# Reading an antibody interface on a YozE domain, one change at a time

The surface this antibody Fv covers is mostly helical, with a few loop residues, and it mixes charged side chains with exposed hydrophobic ones. It belongs to a YozE SAM-like domain-containing protein from Lysinibacillus.

Target sequence: MTVNHASVLTKEYFISYLTLIMKSREYTLPQAESFALDFFFKGDNERYGLSTWFQFEKATKEIKEKLFENEVC

Starting heavy and light variable domains: VH: QVQLVESGGGVVQPGRSLRLSCAASGFTFKNNAMHWVRQAPGKGLEWVAVITQGSVETYSVDSVKGRFTISRDNSKNTLFLQMNSLRAEDTAVYYCAKAITYSSTFYGMDVWGQGTTVTVSS VL: QSVLTQPPSVSAAPGQKVTISCSGSSSNIGYYFVSWYQQLPGTAPKLLIYDNNKRPSGIPDRFSGSKSGTSTTLGITGLQTGDEADYYCGTEDIRTDSGVFGGGTKLTVL

Modelled complex:
Amino acid sequence: MTVNHASVLTKEYFISYLTLIMKSREYTLPQAESFALDFFFKGDNERYGLSTWFQFEKATKEIKEKLFENEVC
Amino acid sequence: QVQLVESGGGVVQPGRSLRLSCAASGFTFKNNAMHWVRQAPGKGLEWVAVITQGSVETYSVDSVKGRFTISRDNSKNTLFLQMNSLRAEDTAVYYCAKAITYSSTFYGMDVWGQGTTVTVSS
Amino acid sequence: QSVLTQPPSVSAAPGQKVTISCSGSSSNIGYYFVSWYQQLPGTAPKLLIYDNNKRPSGIPDRFSGSKSGTSTTLGITGLQTGDEADYYCGTEDIRTDSGVFGGGTKLTVL
């Protein structure tokens, strides 16, 4: 149904969402992504439109870059 | 029927260029990340490059960085690999492959083309 | 020298069970989902296993996958002569943002 839009479904929203899942469930990024696809997107990456999906992709990219940065250093 | 068909392979001299194409049908091409994977004669699989569904990101193996460029045209359901400054070690069968999920991450490739052969020799 | 290490060959008799191992590191198998591919002689690779242990439609349940720590294993039961092929594990490596494959394992059914 409708998402409460006091805030937009943005990259920052998805960073917070994925980070919470990763911490609370001890998930890796791929496990958190799979969880989000199943439960947030209900198996349909276009459920909330392609622009929302692109924000999700940007969020996963940013988290991945931070993980890579820490791994190297 | 989900199908990928590569073309554009051939025999070329070192230092020359080739452009590979991969025609896709039977699925919503724009929704999937696409890969190139190569296999040298008698050798194993080597991942070459990936491009995301919106072309936001591309990644490639270090041995081809600066020489190969992956691209796509979603309006034509076509994946490309521009190969410049070809070397003998680039000799291989080149496969295009479709990611199994809608995710931008690289979890599996469920549909592969038949491959196109690139031979780099003098 | 593959990032992912597989035995170069394995063999077993028809009807028997075989396992094929694939060893990696925390930056690849330890972090990402793994997949397995079968390549019959002269053909393109075919996906057997994705998401560590899931079979795509059309893959019989005698093929199985598992993952533990930084290693993954493909299991094949009820071996048939048609299973003679090269088998590859695959995943991503977070350090390079690249896909990686194992070196491949040739299965011979004797």
């Amino acid at each position: 149904m409708t998402v409460n839009h006091a805030s937009v479904l943005t990259k920052e929203y998805f960073i917070s969402y994925l980070t919470l899942i990763m911490k609370s469930r001890e998930y890796t990024l791929p496990q958190a992504e799979s969880f989000a696809l199943d439960f947030f997107f209900k198996g349909d990456n276009e459920r909330y439109g392609l622009s929302t999906w692109f924000q999700f992709e940007k969020a996963t990219k940013e988290i991945k870059e931070k993980l890579f940065e820490n791994e190297v250093c | 029927q989900v199908q990928l068909v590569e073309s554009g392979g051939g025999v070329v001299q070192p230092g020359r260029s080739l452009r590979l194409s991969c025609a896709a049908s039977g699925f919503t091409f724009k929704n999937n990340a696409m890969h190139w994977v190569r296999q040298a004669p008698g050798k194993g699989l080597e991942w070459v490059a990936v491009i995301t569904q919106g072309s936001v990101e591309t990644y490639s193996v270090d041995s081809v960085k600066g020489r190969f460029t992956i691209s796509r045209d979603n309006s034509k359901n076509t994946l490309f690999l521009q190969m410049n400054s070809l070397r003998a070690e680039d000799t291989a069968v080149y496969y295009c492959a479709k990611a199994i999920t809608y995710s931008s991450t690289f979890y599996g490739m469920d549909v592969w083309g038949q491959g196109t052969t690139v031979t780099v020799s003098s | 020298q593959s990032v992912l290490t597989q035995p170069p060959s394995v063999s077993a008799a028809p009807g028997q069970k075989v396992t094929i191992s694939c060893s990696g590191s925390s930056s690849n198998i330890g972090y990402y989902f793994v997949s397995w591919y079968q390549q019959l002689p002269g053909t393109a690779p075919k996906l057997l296993i994705y998401d560590n242990n899931k079979r795509p439609s059309g893959i019989p349940d005698r093929f199985s996958g598992s993952k533990s720590g930084t290693s993954t294993t493909l299991g094949i039961t009820g071996l048939q002569t048609g299973d003679e092929a090269d088998y590859y594990c695959g995943t991503e490596d977070i350090r390079t943002d690249s896909g990686v494959f194992g070196g491949g394992t040739k299965l011979t059914v004797l």

All structures and binding effects here come from computer modelling, not from measurement. Residues are numbered sequentially along each chain, not by an antibody scheme. Each mutant is compared with the reference, meaning the best design so far.

## 1. Light Tyr32Met

Light Tyr32, in CDR-L1, rests against target Pro30. Methionine is predicted to leave binding about the same, so the starting design remains the reference. The new side chain also meets Pro30, which suggests that this contact does not require a ring.

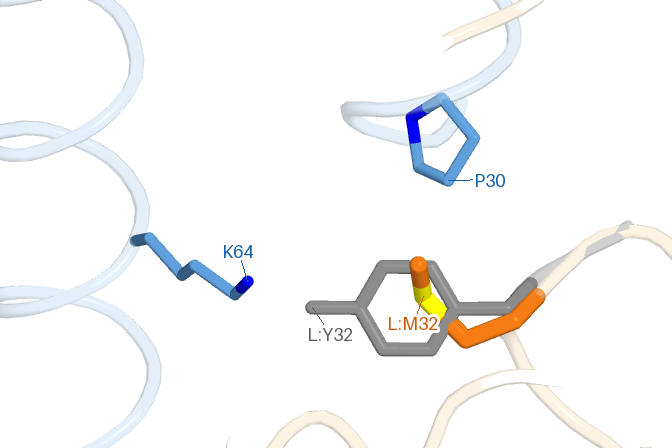
Light Tyr32Met, with the old side chain in gray, the new one in orange, and target Pro30 and Lys64 in blue. Only one of the repeated predictions is pictured each time, with dashes for its possible hydrogen bonds; the description keeps to bonds found in a majority of the models.

## 2. Heavy Gly54Leu

Heavy Gly54, in CDR-H2, has no consistent contact with the target. Leucine is predicted to boost binding, and this mutant becomes the reference.

Leu54 lies against target Trp53, Phe54 and Glu57, and its backbone hydrogen-bonds to that glutamate. Heavy Thr52 and the heavy Val56 backbone gain hydrogen bonds to the same residue, while heavy Lys30 gains a salt bridge to target Glu46. Leucine probably covers exposed aromatic surface and helps settle the loop.

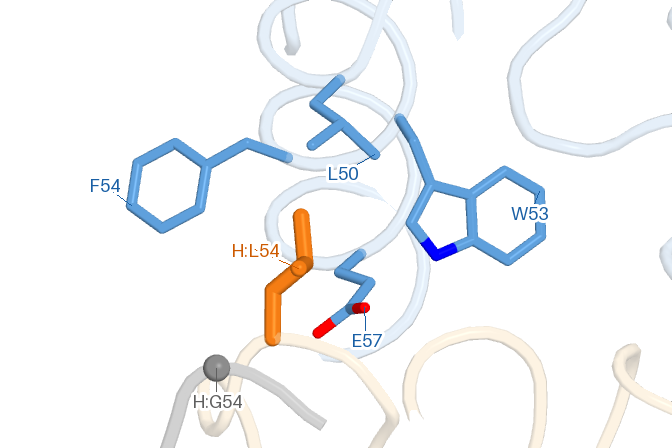
Heavy Gly54Leu with target Leu50, Trp53, Phe54 and Glu57.

## 3. Light Asp97Asn

Light Asp97, in CDR-L3, forms a salt bridge with target Lys64 in the starting design, but only grazes Lys64 and Phe68 in the reference. The change is predicted to boost binding and is carried forward.

Asparagine touches those residues just as lightly, so local contacts do not explain the gain. Farther away, heavy Lys30 now meets target Leu50, and heavy Asn31 hydrogen-bonds to target Glu46.

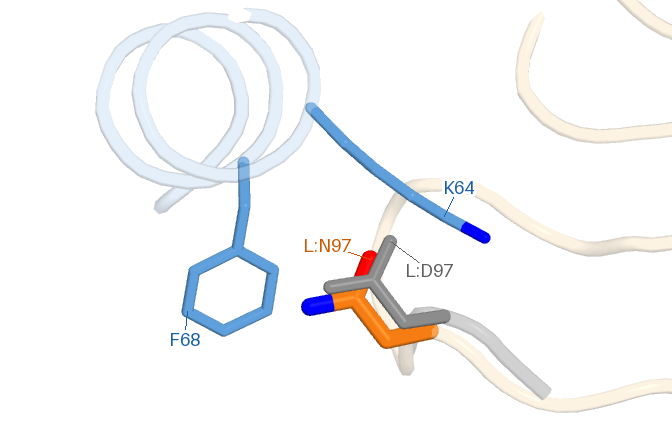
Light Asp97Asn with target Lys64 and Phe68.

## 4. Light Thr96Leu

Next door, light Thr96 brushes target Phe68. Predicted binding holds roughly steady with leucine, and the reference keeps threonine. Leucine also only skims Phe68, apparently burying little extra surface.

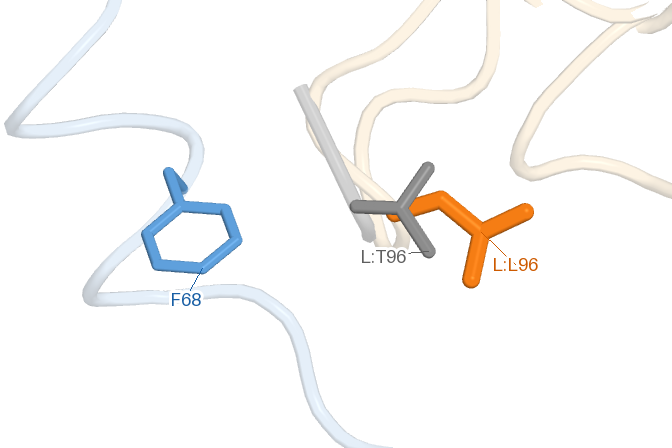
Light Thr96Leu beside target Phe68.

## 5. Heavy Thr28Val

Heavy Thr28, in CDR-H1, makes glancing contact with target Glu46. Valine is predicted to diminish binding sharply and is dropped.

It has no stable target contact, and the heavy Lys30 and Asn31 contacts gained in mutant 3 disappear, as does a hydrogen bond from heavy Glu57 to target Thr60. Since valine replaces a hydroxyl with a methyl, that hydroxyl may help position the loop.

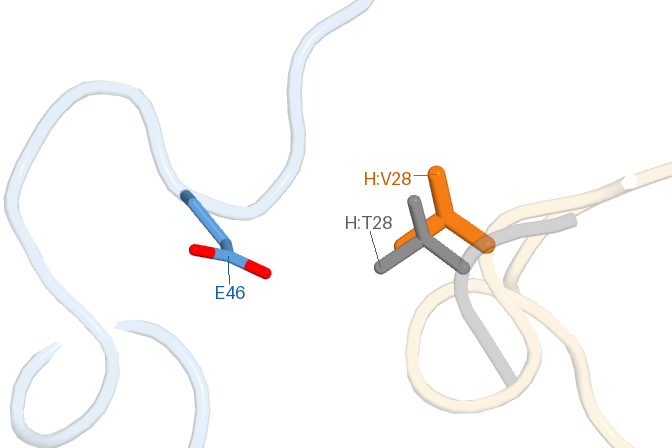
Heavy Thr28Val beside target Glu46.

## 6. Heavy Glu57Thr

Heavy Glu57, in CDR-H2, hydrogen-bonds to target Thr60 and leans on target Lys61. Threonine is predicted to boost binding greatly, giving a new reference.

It keeps the Lys61 contact but gives up the hydrogen bond, so contacts alone do not account for the result. One possibility is that removing a negative charge eases repulsion, since this loop wraps around the target's own Glu57.

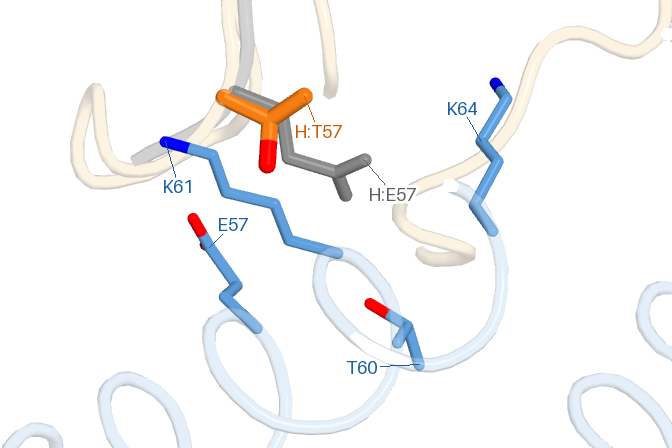
Heavy Glu57Thr with target Glu57, Thr60, Lys61 and Lys64.

## 7. Light Tyr32Ile

Light Tyr32 still sits against target Pro30. With isoleucine, binding is predicted to diminish steeply, so tyrosine stays.

The Pro30 contact survives, but heavy Asn31, Leu54 and Thr105 lose their packing against target Asn45, Glu57 and Glu33, respectively. Methionine is tolerated in an earlier reference, so the trouble may be isoleucine's branching near the backbone more than the missing ring.

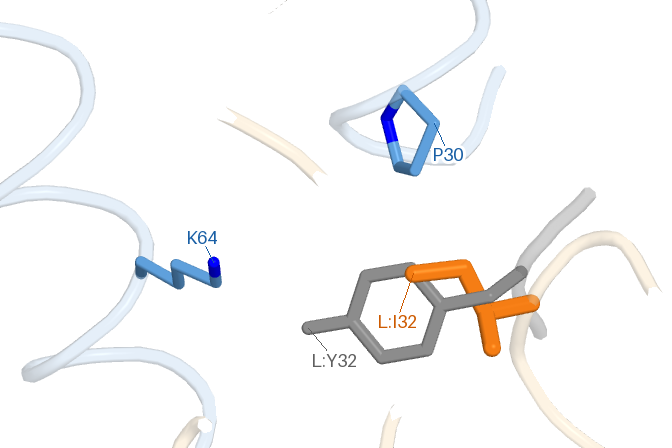
Light Tyr32Ile with target Pro30 and Lys64.

## 8. Heavy Tyr102Pro

Heavy Tyr102, in CDR-H3, covers target loop residues Gly43 and Asn45. Proline makes little difference to predicted binding and is not adopted. It keeps Asn45 and trades Gly43 for target Leu37, perhaps an even exchange.

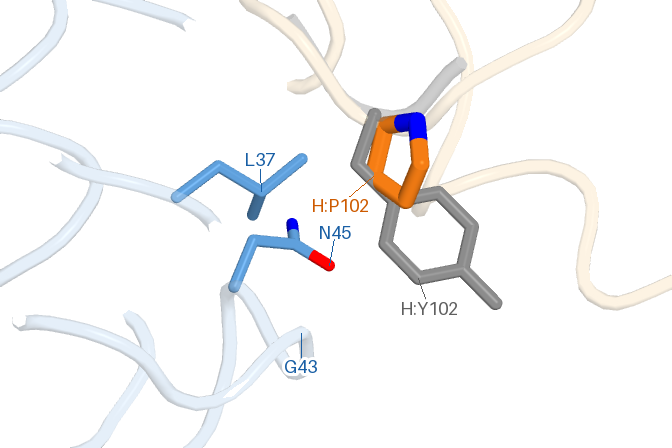
Heavy Tyr102Pro with target Leu37, Gly43 and Asn45.

## 9. Heavy Thr52Glu

Heavy Thr52, in CDR-H2, hydrogen-bonds to target Glu57. This change is predicted to diminish binding severely, and the reference stands.

The mutant cannot be placed reliably on the target, so its contacts are unknown. A likely cause is that a small hydrogen-bond donor becomes a longer, negatively charged side chain facing another carboxylate.

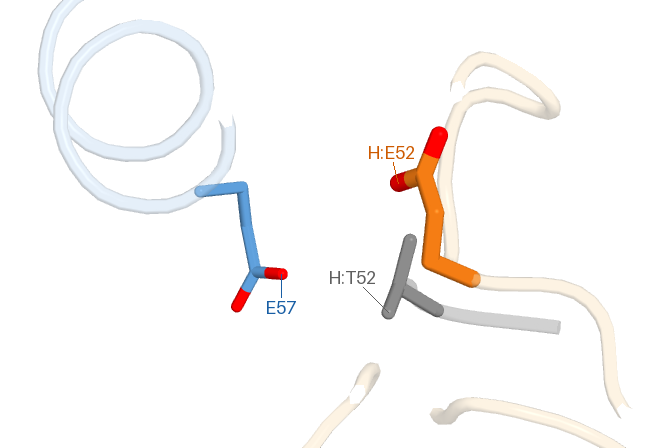
Heavy Thr52Glu with target Glu57.

## 10. Light Glu92Pro

Light Glu92, in CDR-L3, forms a salt bridge with target Lys64. Proline is predicted to diminish binding by a wide margin and is set aside.

It makes no lasting target contact, and other losses include the packing of light Asn97 against target Phe68. The missing charge and proline's constrained backbone could both contribute.

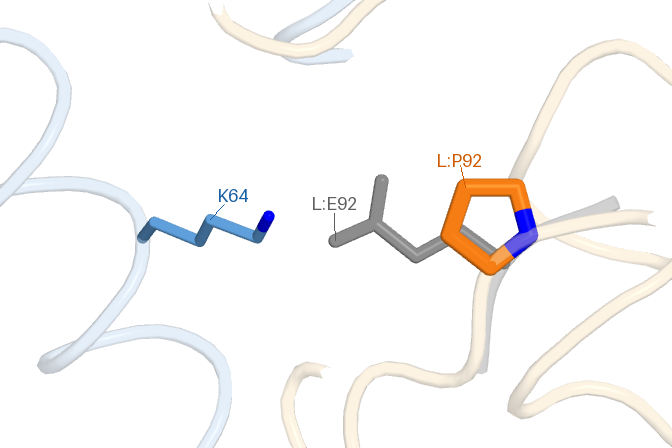
Light Glu92Pro beside target Lys64.

## 11. Heavy Tyr102Phe

This change removes the hydroxyl from heavy Tyr102, which touches target Gly43 and Asn45. Binding is predicted to be essentially unchanged, and the reference keeps tyrosine. Phenylalanine retains only the Asn45 contact. Together with the proline result, this suggests that the hydroxyl and the Gly43 contact are dispensable.

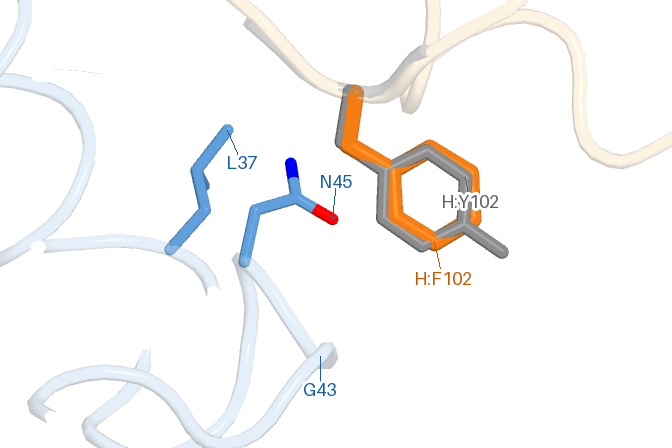
Heavy Tyr102Phe with target Leu37, Gly43 and Asn45.

## 12. Heavy Val56Gly

Heavy Val56, in CDR-H2, nestles among target Phe54, Glu57 and Lys58, and its backbone hydrogen-bonds to target Lys61. Removing the side chain is predicted to diminish binding strongly, so valine remains.

Glycine only grazes Phe54, Glu57 and Lys61. It probably leaves a gap against the helix and loosens the loop.

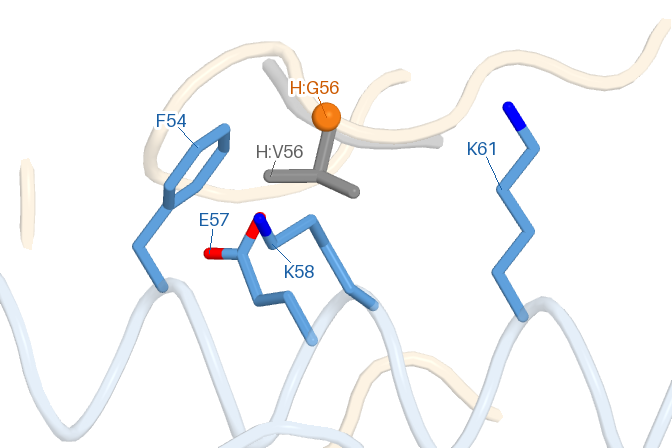
Heavy Val56Gly with target Phe54, Glu57, Lys58 and Lys61.

## 13. Light Tyr31Leu

Light Tyr31, in CDR-L1, spans target Thr28, Leu29, Pro30 and Leu67, and hydrogen-bonds to the Leu29 backbone. Predicted binding diminishes greatly with leucine, which is not kept.

Only a faint contact with Thr28 remains at this position, and heavy Ser104 loses its hydrogen bond to target Thr60. Leucine has no hydroxyl and seems too short to fill the site.

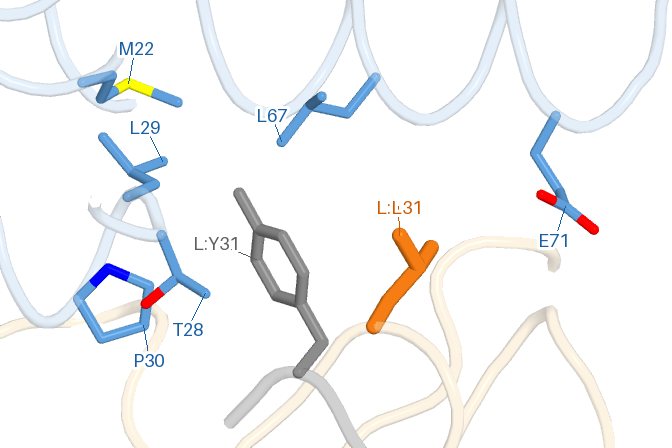
Light Tyr31Leu with target Met22, Thr28, Leu29, Pro30, Leu67 and Glu71.

## 14. Light Tyr31Trp

Here a larger aromatic replaces the same tyrosine, with its broad packing and its bond to target Leu29. Tryptophan is predicted to diminish binding sharply, leaving the reference in place.

It reaches all of tyrosine's packing partners but lacks the hydrogen bond. Both replacements lose that bond, which points to a well-placed hydroxyl as important, although shape may matter too.

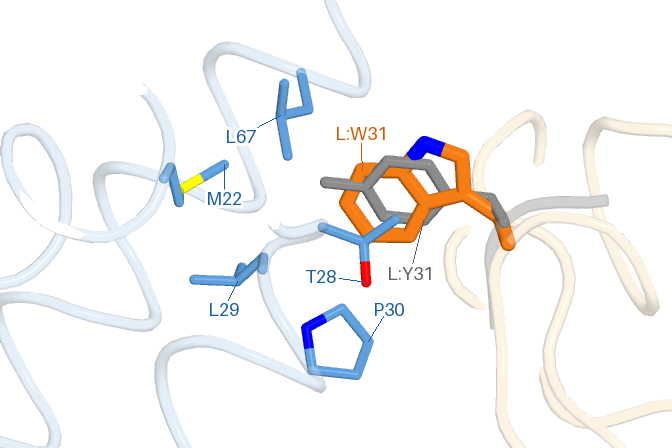
Light Tyr31Trp with target Met22, Thr28, Leu29, Pro30 and Leu67.

## 15. Light Ile94Leu

Light Ile94, in CDR-L3, contacts target Leu67 and Glu71. The prediction for leucine is about level with the reference, so isoleucine stays. Leucine meets the same residues, suggesting that either hydrophobic shape fits.

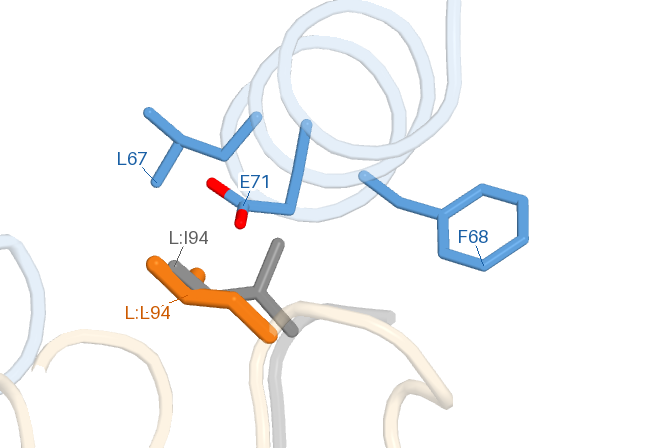
Light Ile94Leu with target Leu67, Phe68 and Glu71.

## What this target wants from a binder

The best design overall is mutant 6, which combines heavy Gly54Leu/Glu57Thr with light Asp97Asn. It is predicted to bind far better than the start, and its interface is modelled with confidence.

Final sequence: VH: QVQLVESGGGVVQPGRSLRLSCAASGFTFKNNAMHWVRQAPGKGLEWVAVITQLSVTTYSVDSVKGRFTISRDNSKNTLFLQMNSLRAEDTAVYYCAKAITYSSTFYGMDVWGQGTTVTVSS VL: QSVLTQPPSVSAAPGQKVTISCSGSSSNIGYYFVSWYQQLPGTAPKLLIYDNNKRPSGIPDRFSGSKSGTSTTLGITGLQTGDEADYYCGTEDIRTNSGVFGGGTKLTVL

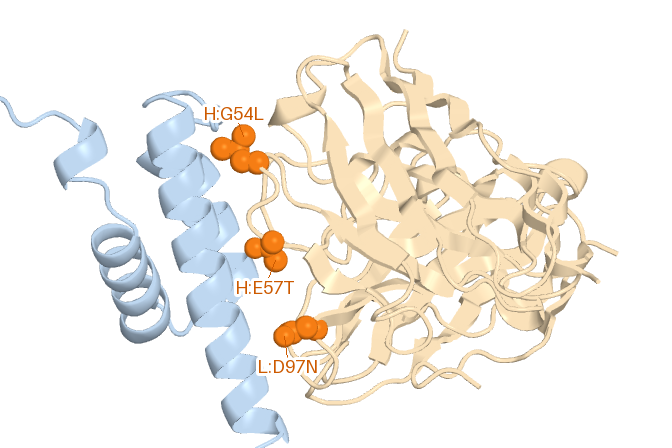
The final complex, with the target in pale blue, the binder in pale orange, and the side chains of heavy Gly54Leu/Glu57Thr and light Asp97Asn as orange spheres.

On the heavy chain, the predictions favor hydrophobic side chains at positions 54 and 56, here leucine and valine, over the target helix carrying Trp53 and Phe54. They also favor a small hydrogen-bond donor at heavy 52 for target Glu57, and threonine at heavy 28 and 57. Heavy Ser103, Ser104 and Thr105 hydrogen-bond to target Glu33, though no mutant tests them.

On the light chain, they favor tyrosine at 31 to reach the target Leu29 backbone, glutamate at 92 opposite target Lys64, and asparagine over aspartate at 97. Light 94, light 96 and heavy 102 tolerate the replacements tried, and light 32 accepts methionine.

The predictions argue against glutamate at heavy 52 or 57, glycine at heavy 54 or 56, isoleucine at light 32 and proline at light 92. They also disfavor seemingly conservative changes that remove the hydroxyl from heavy Thr28 or light Tyr31.